Scientist: The target is an acyl carrier protein from Nitrososphaerota: MDKLEEIIAKNFELDPSQIKKEMTPADIETWDSLSQLNLISAIEKEFQIKLEIDEIFTVMKIGDIYDLLSKKGVL

The starting nanobody, numbered sequentially along its chain, is: QVQLVESGGGLVQAGGSLRLSCAVSGRTFSTDEMGWFRQAPGKEREFVATILWSADVALYADSVKGRFTISRDTAKNMVFLQMNSLKIEDTALYYCAVDNGRRGLAAPRTRDVDYWGQGTQVTVSS

Folding the sequences together gives this model.
């Protein structure tokens, strides 16, 4: 269980086993603009990084979060 | 019934400034994104700026970054667009827009907008 998966699951009130990279807000009822901001904040705190506003607005699915963190070198 | 009423448009010289206002009403807003789109004659409606209603987080189209500032006043149910250093290319009908935020925090496309205003004309002259 990676830490990012755990943070995502907690933020969206999901079991970690439910997380799939292709999931979008349409698949996750708890995913809205505010919960996305909360998720980003939790990620920034855990990985001690700062995401740019333009980067935050590019997130359309769970996999995009993994891609952003990989680009930052923290995964 | 949600209503969006734009105001503040007009004729302005290139290099000048205008401030657009949008009064929003008809329900309680929370996770919504409020924004501005524009449409020049013969062109498709295009994104200008968006701001999250519940937080001061905003995104701008590249063509307006550094010149335009979106803001909102949640107590007065108002959204504003401060337009500085106006160019002839900014001439368009400007629309207030509301996206209910069910797509997470994403740059809205015209098809993602739930409510539109009637528009206010901005004309920039040389």
């Amino acid at each position: 269980m990676d830490k990012l998966e755990e943070i995502i699951a907690k933020n969206f009130e999901l079991d970690p086993s439910q997380i799939k990279k292709e999931m979008t807000p349409a698949d996750i009822e708890t995913w809205d603009s505010l919960s996305q901001l909360n998720l980003i904040s939790a990620i920034e705190k855990e990985f001690q990084i700062k995401l740019e506003i333009d980067e935050i607005f590019t997130v359309m699915k769970i996999g995009d979060i993994y891609d952003l963190l990989s680009k930052k070198g923290v995964l | 019934q949600v209503q969006l009423v734009e105001s503040g448009g007009g004729l302005v010289q290139a290099g000048g400034s205008l401030r657009l206002s949008c009064a929003v009403s008809g329900r309680t807003f929370s996770t919504d994104e409020m924004g501005w789109f524009r449409q020049a004659p013969g062109k498709e409606r295009e994104f200008v700026a968006t701001i999250l209603w519940s937080a001061d987080v905003a995104l701008y189209a590249d063509s307006v970054k550094g010149r335009f500032t979106i803001s909102r006043d949640t107590a007065k149910n108002m959204v504003f667009l401060q337009m500085n250093s106006l160019k002839i290319e900014d001439t368009a009908l400007y629309y207030c827009a509301v996206d209910n935020g069910r797509r997470g925090l994403a740059a809205p496309r015209t098809r993602d907008v739930d409510y539109w205003g009637q528009g206010t004309q901005v004309t920039v002259s040389s």

Colleague: All structures and outcomes here are computed rather than measured, with binding predicted from how a model scores the interface.

Scientist: The first trial is Glu33Tyr/Leu105Tyr. In the nanobody, Glu33 of CDR1 grazes the target's Phe57. Leu105 of CDR3 packs against the target's Ser33, Gln36, Leu37 and Phe57, with a backbone hydrogen bond to Gln36. What happens?

Colleague: It scores far below the starting design, which remains the incumbent. No reliable binding pose emerges. Tyrosine may be too bulky for the leucine's place, but the two mutations can't be separated.

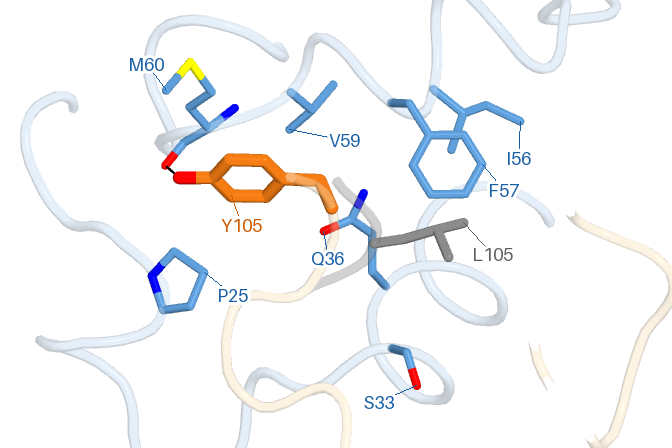
Leu105Tyr near the target's Ser33, Gln36 and Phe57, with the old side chain gray, the new one orange and target residues blue. In every panel, a dashed line is a polar contact in that particular model; some don't hold up in repeat predictions, and the text doesn't count them.

Scientist: How about Val57Ile in CDR2, where the valine rests on the target's Leu37 and Phe57?

Colleague: The score is about level, so the incumbent stays. Isoleucine keeps both contacts, while the binder's Thr50 stops packing against Phe57. This hydrophobic patch seems to accept an extra carbon without rewarding it.

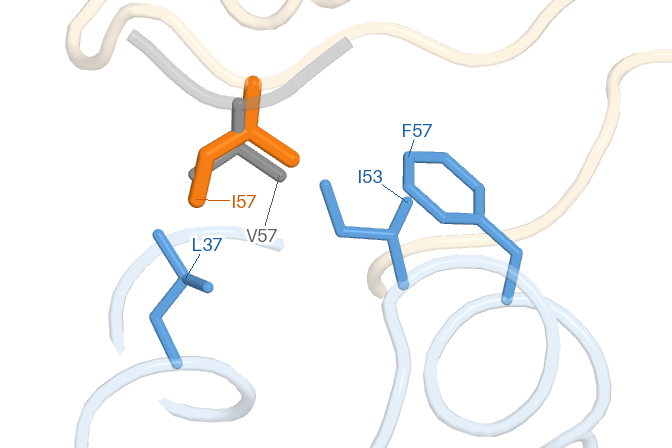
Val57Ile with the target's Leu37, Ile53 and Phe57.

Scientist: Gly104 in CDR3 lightly touches the target's Pro25, Trp31, Asp32, Ser33 and Gln36. What does Gly104His do?

Colleague: It is expected to be a much weaker binder, and the model cannot place it with confidence. With the target so close, there may be no room for a ring. The loop may also need a backbone shape that glycine adopts most easily.

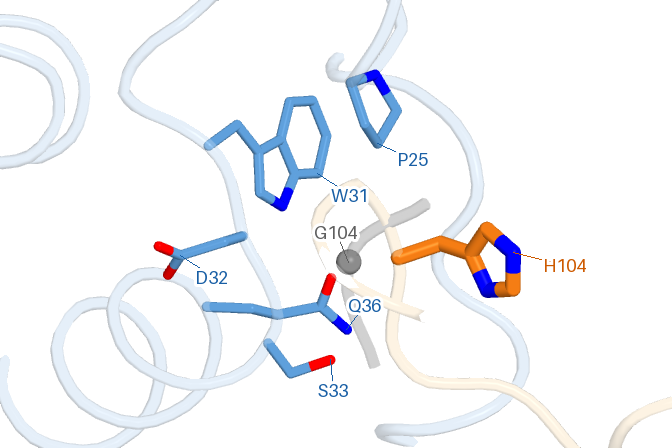
Gly104His with the target's Pro25, Trp31, Asp32, Ser33 and Gln36.

Scientist: Next is Arg103Glu/Leu105Trp, both in CDR3. Arg103 just brushes the target's Pro25, and Leu105 sits against its Ser33, Gln36, Leu37 and Phe57.

Colleague: That pair is far inferior by the score and has no dependable pose. Tryptophan could crowd the leucine's site, though reversing the charge at 103 could also bring repulsion from this acidic target.

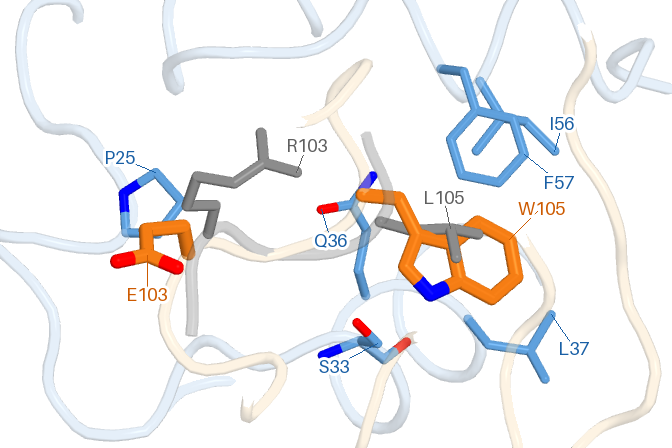
Arg103Glu/Leu105Trp with the target's Pro25, Gln36, Leu37 and Phe57.

Scientist: And Thr50Lys/Arg102Lys/Gly104Ala? Thr50 in CDR2 packs against the target's Phe57, Arg102 in CDR3 skims its Pro25 and Trp31, and Gly104 lies close to those two and to Asp32, Ser33 and Gln36.

Colleague: The variant scores far below the incumbent, with no trustworthy pose. Even a methyl group might be too much at 104, or lysine at 50 might put a charge against the aromatic ring. No single mutation can be blamed.

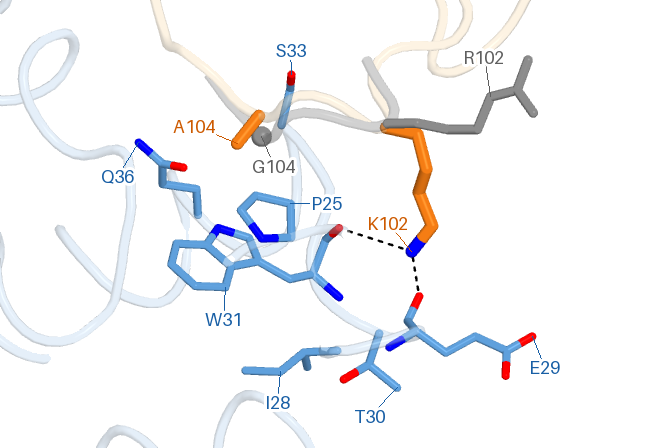
Arg102Lys and Gly104Ala with the target's Pro25, Trp31, Ser33 and Gln36.

Scientist: Gly104Ser/Ala106Gly moves the glycine along CDR3. Gly104 has its light contacts around the target's Trp31, and Ala106 grazes the target's Phe57. How does it fare?

Colleague: Much weaker binding is predicted, and no pose is convincing. That fits a need for glycine at 104 itself, although a more flexible backbone at 106 may contribute.

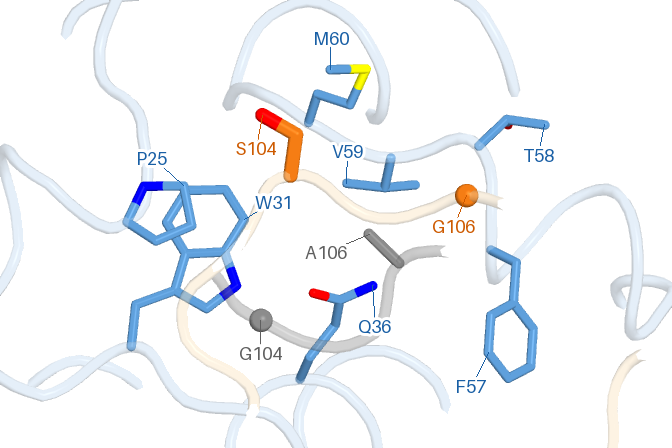
Gly104Ser/Ala106Gly laid onto the incumbent's pose, with the target's Pro25, Trp31, Gln36 and Phe57.

Scientist: In CDR2, Leu52 packs against the target's Leu37, and Leu59 against its Asp54 and Phe57. What about Leu52Asp/Leu59Tyr?

Colleague: By the score it is far inferior, and its placement on the target is uncertain. Aspartate is a poor partner for a leucine, and tyrosine needs more room than the residue it replaces. Either could disrupt the packing.

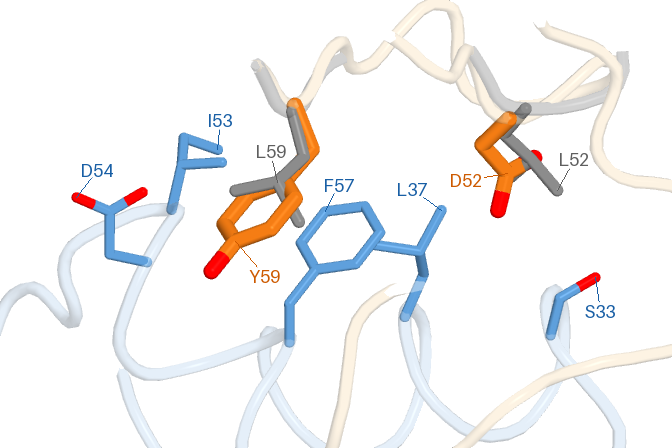
Leu52Asp/Leu59Tyr laid onto the incumbent's pose, with the target's Leu37, Asp54 and Phe57.

Scientist: Then comes Ala58Thr, at a CDR2 position only marginally in contact with the target's Ile53 and Phe57.

Colleague: It roughly ties, and the incumbent is kept. Threonine makes the same faint contacts, so this side chain probably adds little to the interface.

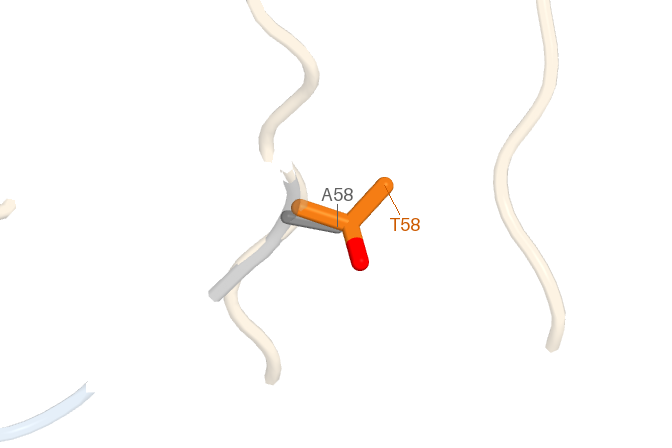
Ala58Thr, with no target residue close enough to be drawn.

Scientist: What of Val57Ser/Leu59Phe/Leu105Tyr? The old residues all pack against the target's Phe57. Val57 also meets its Leu37, Leu59 its Asp54, and Leu105 its Ser33, Gln36 and Leu37.

Colleague: This one scores far below the incumbent and yields no credible pose. Serine removes hydrophobic surface while the rings add bulk, so the fit around Phe57 is probably disturbed from several sides at once.

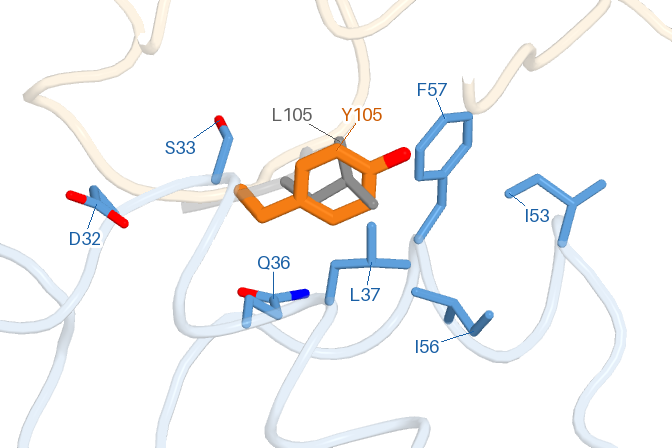
Leu105Tyr with the target's Ser33, Gln36, Leu37 and Phe57.

Scientist: And Leu59Ile alone, where the leucine lies against the target's Asp54 and Phe57?

Colleague: It is expected to be a far weaker binder, again without a reliable pose. Isoleucine matches leucine in size and hydrophobicity but branches closer to the backbone. Shape therefore seems to matter here, which would also fit the results with tyrosine and phenylalanine.

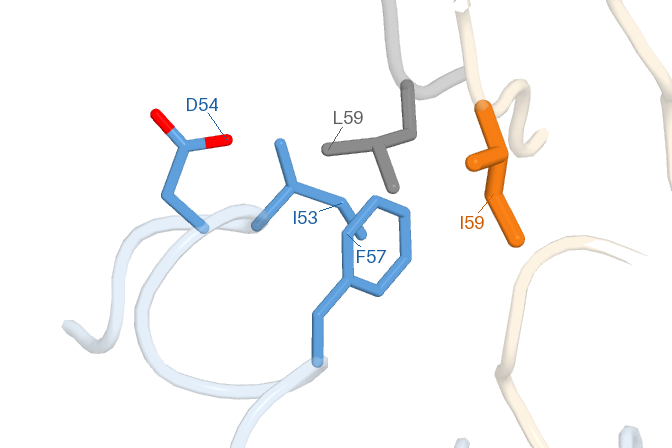
Leu59Ile with the target's Ile53, Asp54 and Phe57.

Scientist: Ala107 in CDR3 only brushes the target's Phe57. What comes of Ala107Gly?

Colleague: It scores above the incumbent and takes its place. Glycine still just brushes Phe57, but nearby binder residues shift. Leu105 gives up the target's Leu37 for Ile56, and Arg109 now packs against the target's Met60. A more flexible loop may be settling differently.

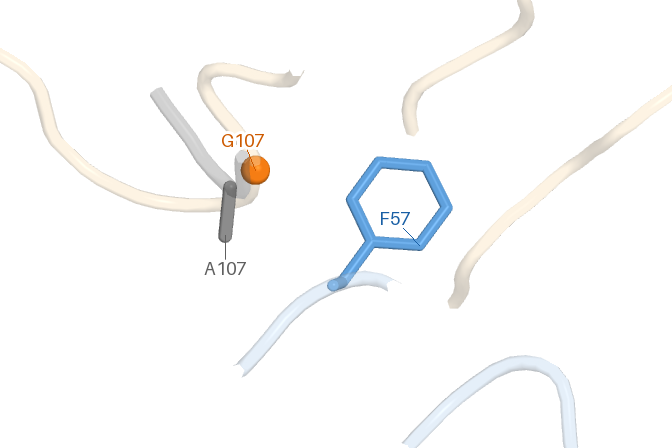
Ala107Gly beside the target's Phe57.

Scientist: On that background comes Ala55Val in CDR2. The alanine has a glancing contact with the target's Leu37.

Colleague: Valine is superior by the score and is carried forward. It lightly touches the target's Leu34 instead. A larger hydrophobic group may suit the edge of this leucine patch, but so faint a contact hardly explains the gain.

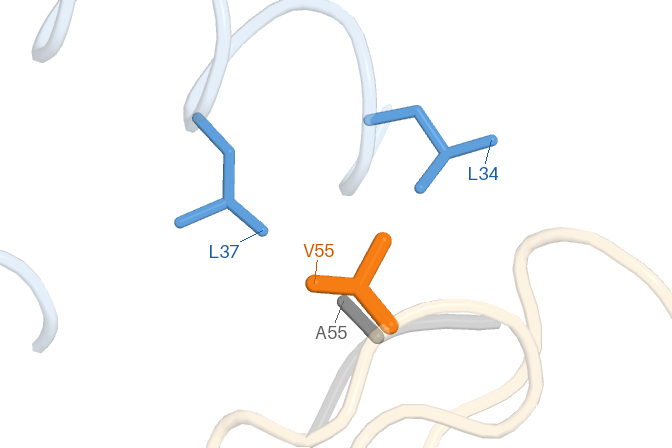
Ala55Val with the target's Leu34 and Leu37.

Scientist: Now Glu33Leu/Ala106Gln. The binder's Glu33 grazes the target's Phe57, and Ala106 at this point has no consistent contact. What is predicted?

Colleague: It is expected to be a stronger binder and becomes the incumbent. Leu33 packs against Phe57, and Gln106 against the target's Met60, which the binder's Arg109 lets go. The binder's Gly107 also gains a backbone-to-backbone hydrogen bond with Phe57. Leucine plausibly suits the ring better than a carboxylate, and glutamine has the reach that alanine lacks, but neither can be credited alone.

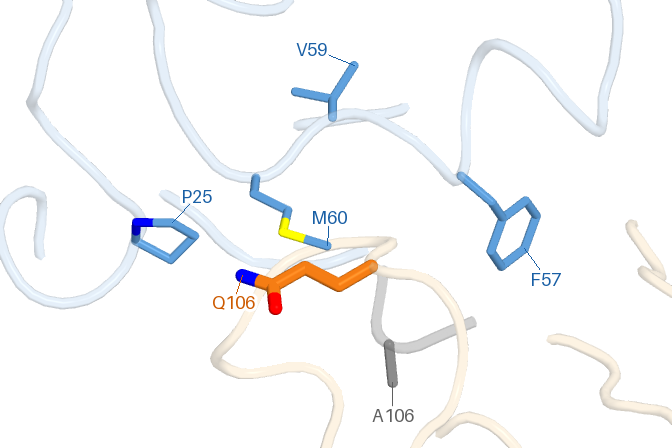
Ala106Gln with the target's Pro25, Phe57, Val59 and Met60.

Scientist: Take Thr31Gln/Gly104Ser/Leu105Phe. Thr31 in CDR1 packs against the target's Asp32 and Leu34 and has a backbone hydrogen bond to its Ser33. Gly104 is still close to the target's Trp31, and Leu105 lies on its Ser33, Gln36, Leu37 and Phe57.

Colleague: The score falls far below the incumbent's, and the model finds no pose it trusts. A side chain at 104 and a ring at 105 both echo earlier losses, so this says little about glutamine at 31.

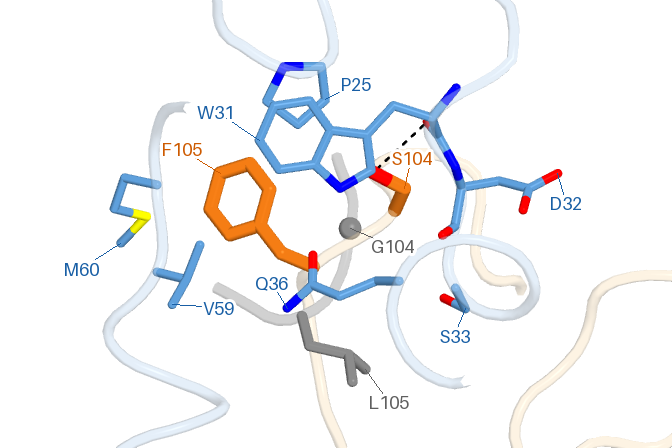
Gly104Ser and Leu105Phe with the target's Trp31, Asp32, Ser33 and Gln36.

Scientist: What about Thr28Ile/Asp32Tyr/Gly107Ala? The binder's Thr28 and Asp32, in CDR1, have no lasting contact with the target, while Gly107 makes that backbone hydrogen bond to Phe57.

Colleague: This variant is superior by the score, and all its mutations are carried forward. Ile28 and Tyr32 make no lasting contact either, and the restored Ala107 loses the hydrogen bond and merely grazes Phe57. The binder's Val57 regains packing against the target's Leu37 and Phe57, while Thr50 loosens from Phe57 and Leu59 from Ile53. These contacts offer no clear explanation. Removing a negative charge near an acidic target might help, and glycine at 107 appears dispensable in this background.

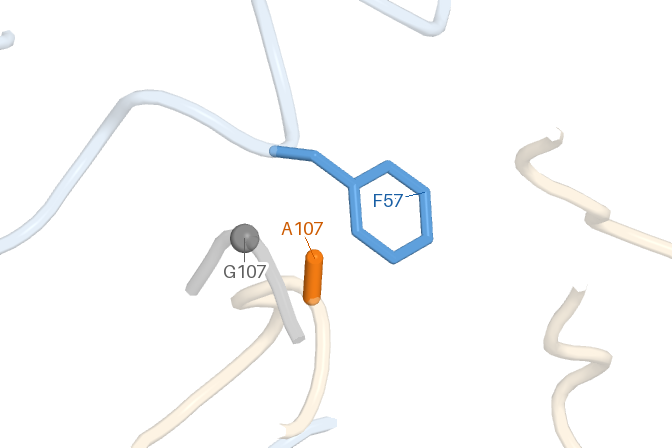
Gly107Ala beside the target's Phe57.

Scientist: Leu52 in CDR2 now only skims the target's Ser33, Leu34 and Leu37. How does Leu52Gly do?

Colleague: It is inferior by the score, so the incumbent stands. Glycine has no stable contact, although the binder's Thr50 packs against Phe57 again. The leucine may shield the hydrophobic patch or support its own loop, roles that neither glycine nor the earlier aspartate would fill well.

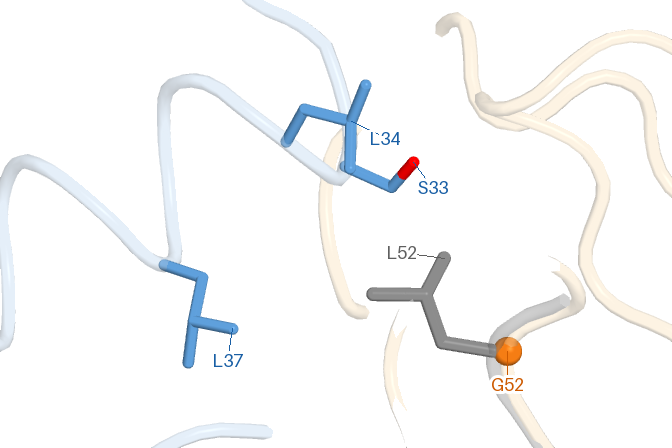
Leu52Gly with the target's Ser33, Leu34 and Leu37.

Scientist: And Leu105Lys, where leucine packs against the target's Ser33, Gln36, Leu37 and Phe57 and bonds through its backbone to Gln36?

Colleague: Expect a much weaker binder, with no confident placement. This time the loss belongs to position 105 alone. Burying a charge against Leu37 and Phe57 is probably costly, even on an acidic target.

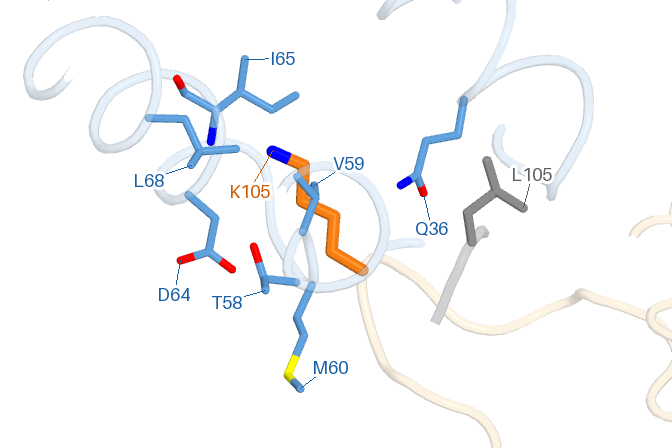
Leu105Lys laid onto the incumbent's pose, with the target's Gln36, Val59 and Met60.

Scientist: What happens with Thr50Arg/Val57Ile/Leu105Ile? Thr50 grazes the target's Phe57, Val57 rests on its Leu37 and Phe57, and Leu105 has the contacts just described.

Colleague: It scores below the incumbent and is not kept. Arg50 still only grazes Phe57, and Ile57 trades Leu37 and Phe57 for the target's Ile53. Ile105 preserves the leucine's contacts, hydrogen bond included, and the binder's Ala107 gains a backbone bond to Phe57. Position 105 thus seems able to hold another aliphatic residue. The changed packing at 57 or the charge at 50 may be the cost, though Val57Ile alone is neutral in the starting design.

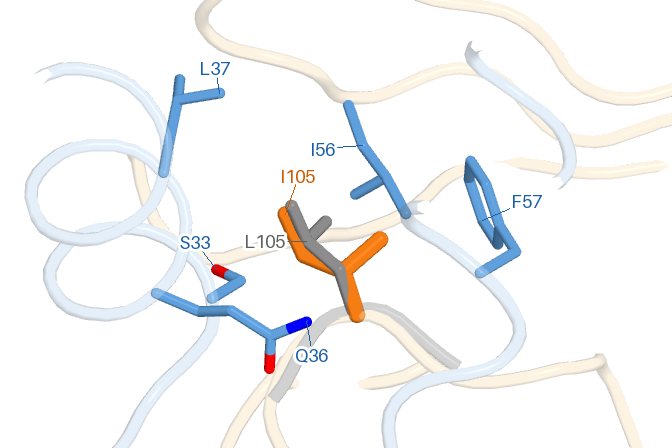
Leu105Ile with the target's Ser33, Gln36, Leu37 and Phe57.

Scientist: Which design is best overall?

Colleague: The one carrying Thr28Ile/Asp32Tyr/Glu33Leu/Ala55Val/Ala106Gln. It scores far above the start, and its interface is predicted with confidence. Its sequence is: QVQLVESGGGLVQAGGSLRLSCAVSGRIFSTYLMGWFRQAPGKEREFVATILWSVDVALYADSVKGRFTISRDTAKNMVFLQMNSLKIEDTALYYCAVDNGRRGLQAPRTRDVDYWGQGTQVTVSS

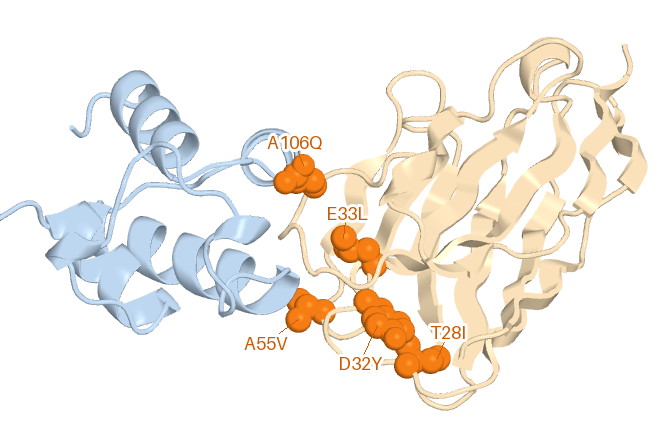
The whole final complex, with the target pale blue, the binder pale orange and side chains that differ from the start as orange spheres.

Scientist: So what does this target want from a binder?

Colleague: The predictions favor aliphatic side chains over the target's Leu37 and Phe57. The binder's Leu105 and Val57 cover both, Leu59 meets Phe57 and Asp54, and Val55 ends up against Leu37. Polar contacts frame this patch. The binder's Thr31 and Gly101 make backbone hydrogen bonds to the target's Ser33, Leu105 makes one to Gln36, and the framework's Lys65 forms a salt bridge with Asp54.

The predicted gains come at the margins, from valine at 55 and from combinations that include leucine at 33, glutamine at 106 reaching the target's Met60, and the CDR1 mutations at 28 and 32. The predictions favor keeping Gly104, Leu59 and Leu52. They argue against lysine at 105, histidine at 104, isoleucine at 59 and glycine at 52. Aromatic rings at 59 or 105 and small side chains at 104 also look unfavorable, though those appear only alongside other mutations.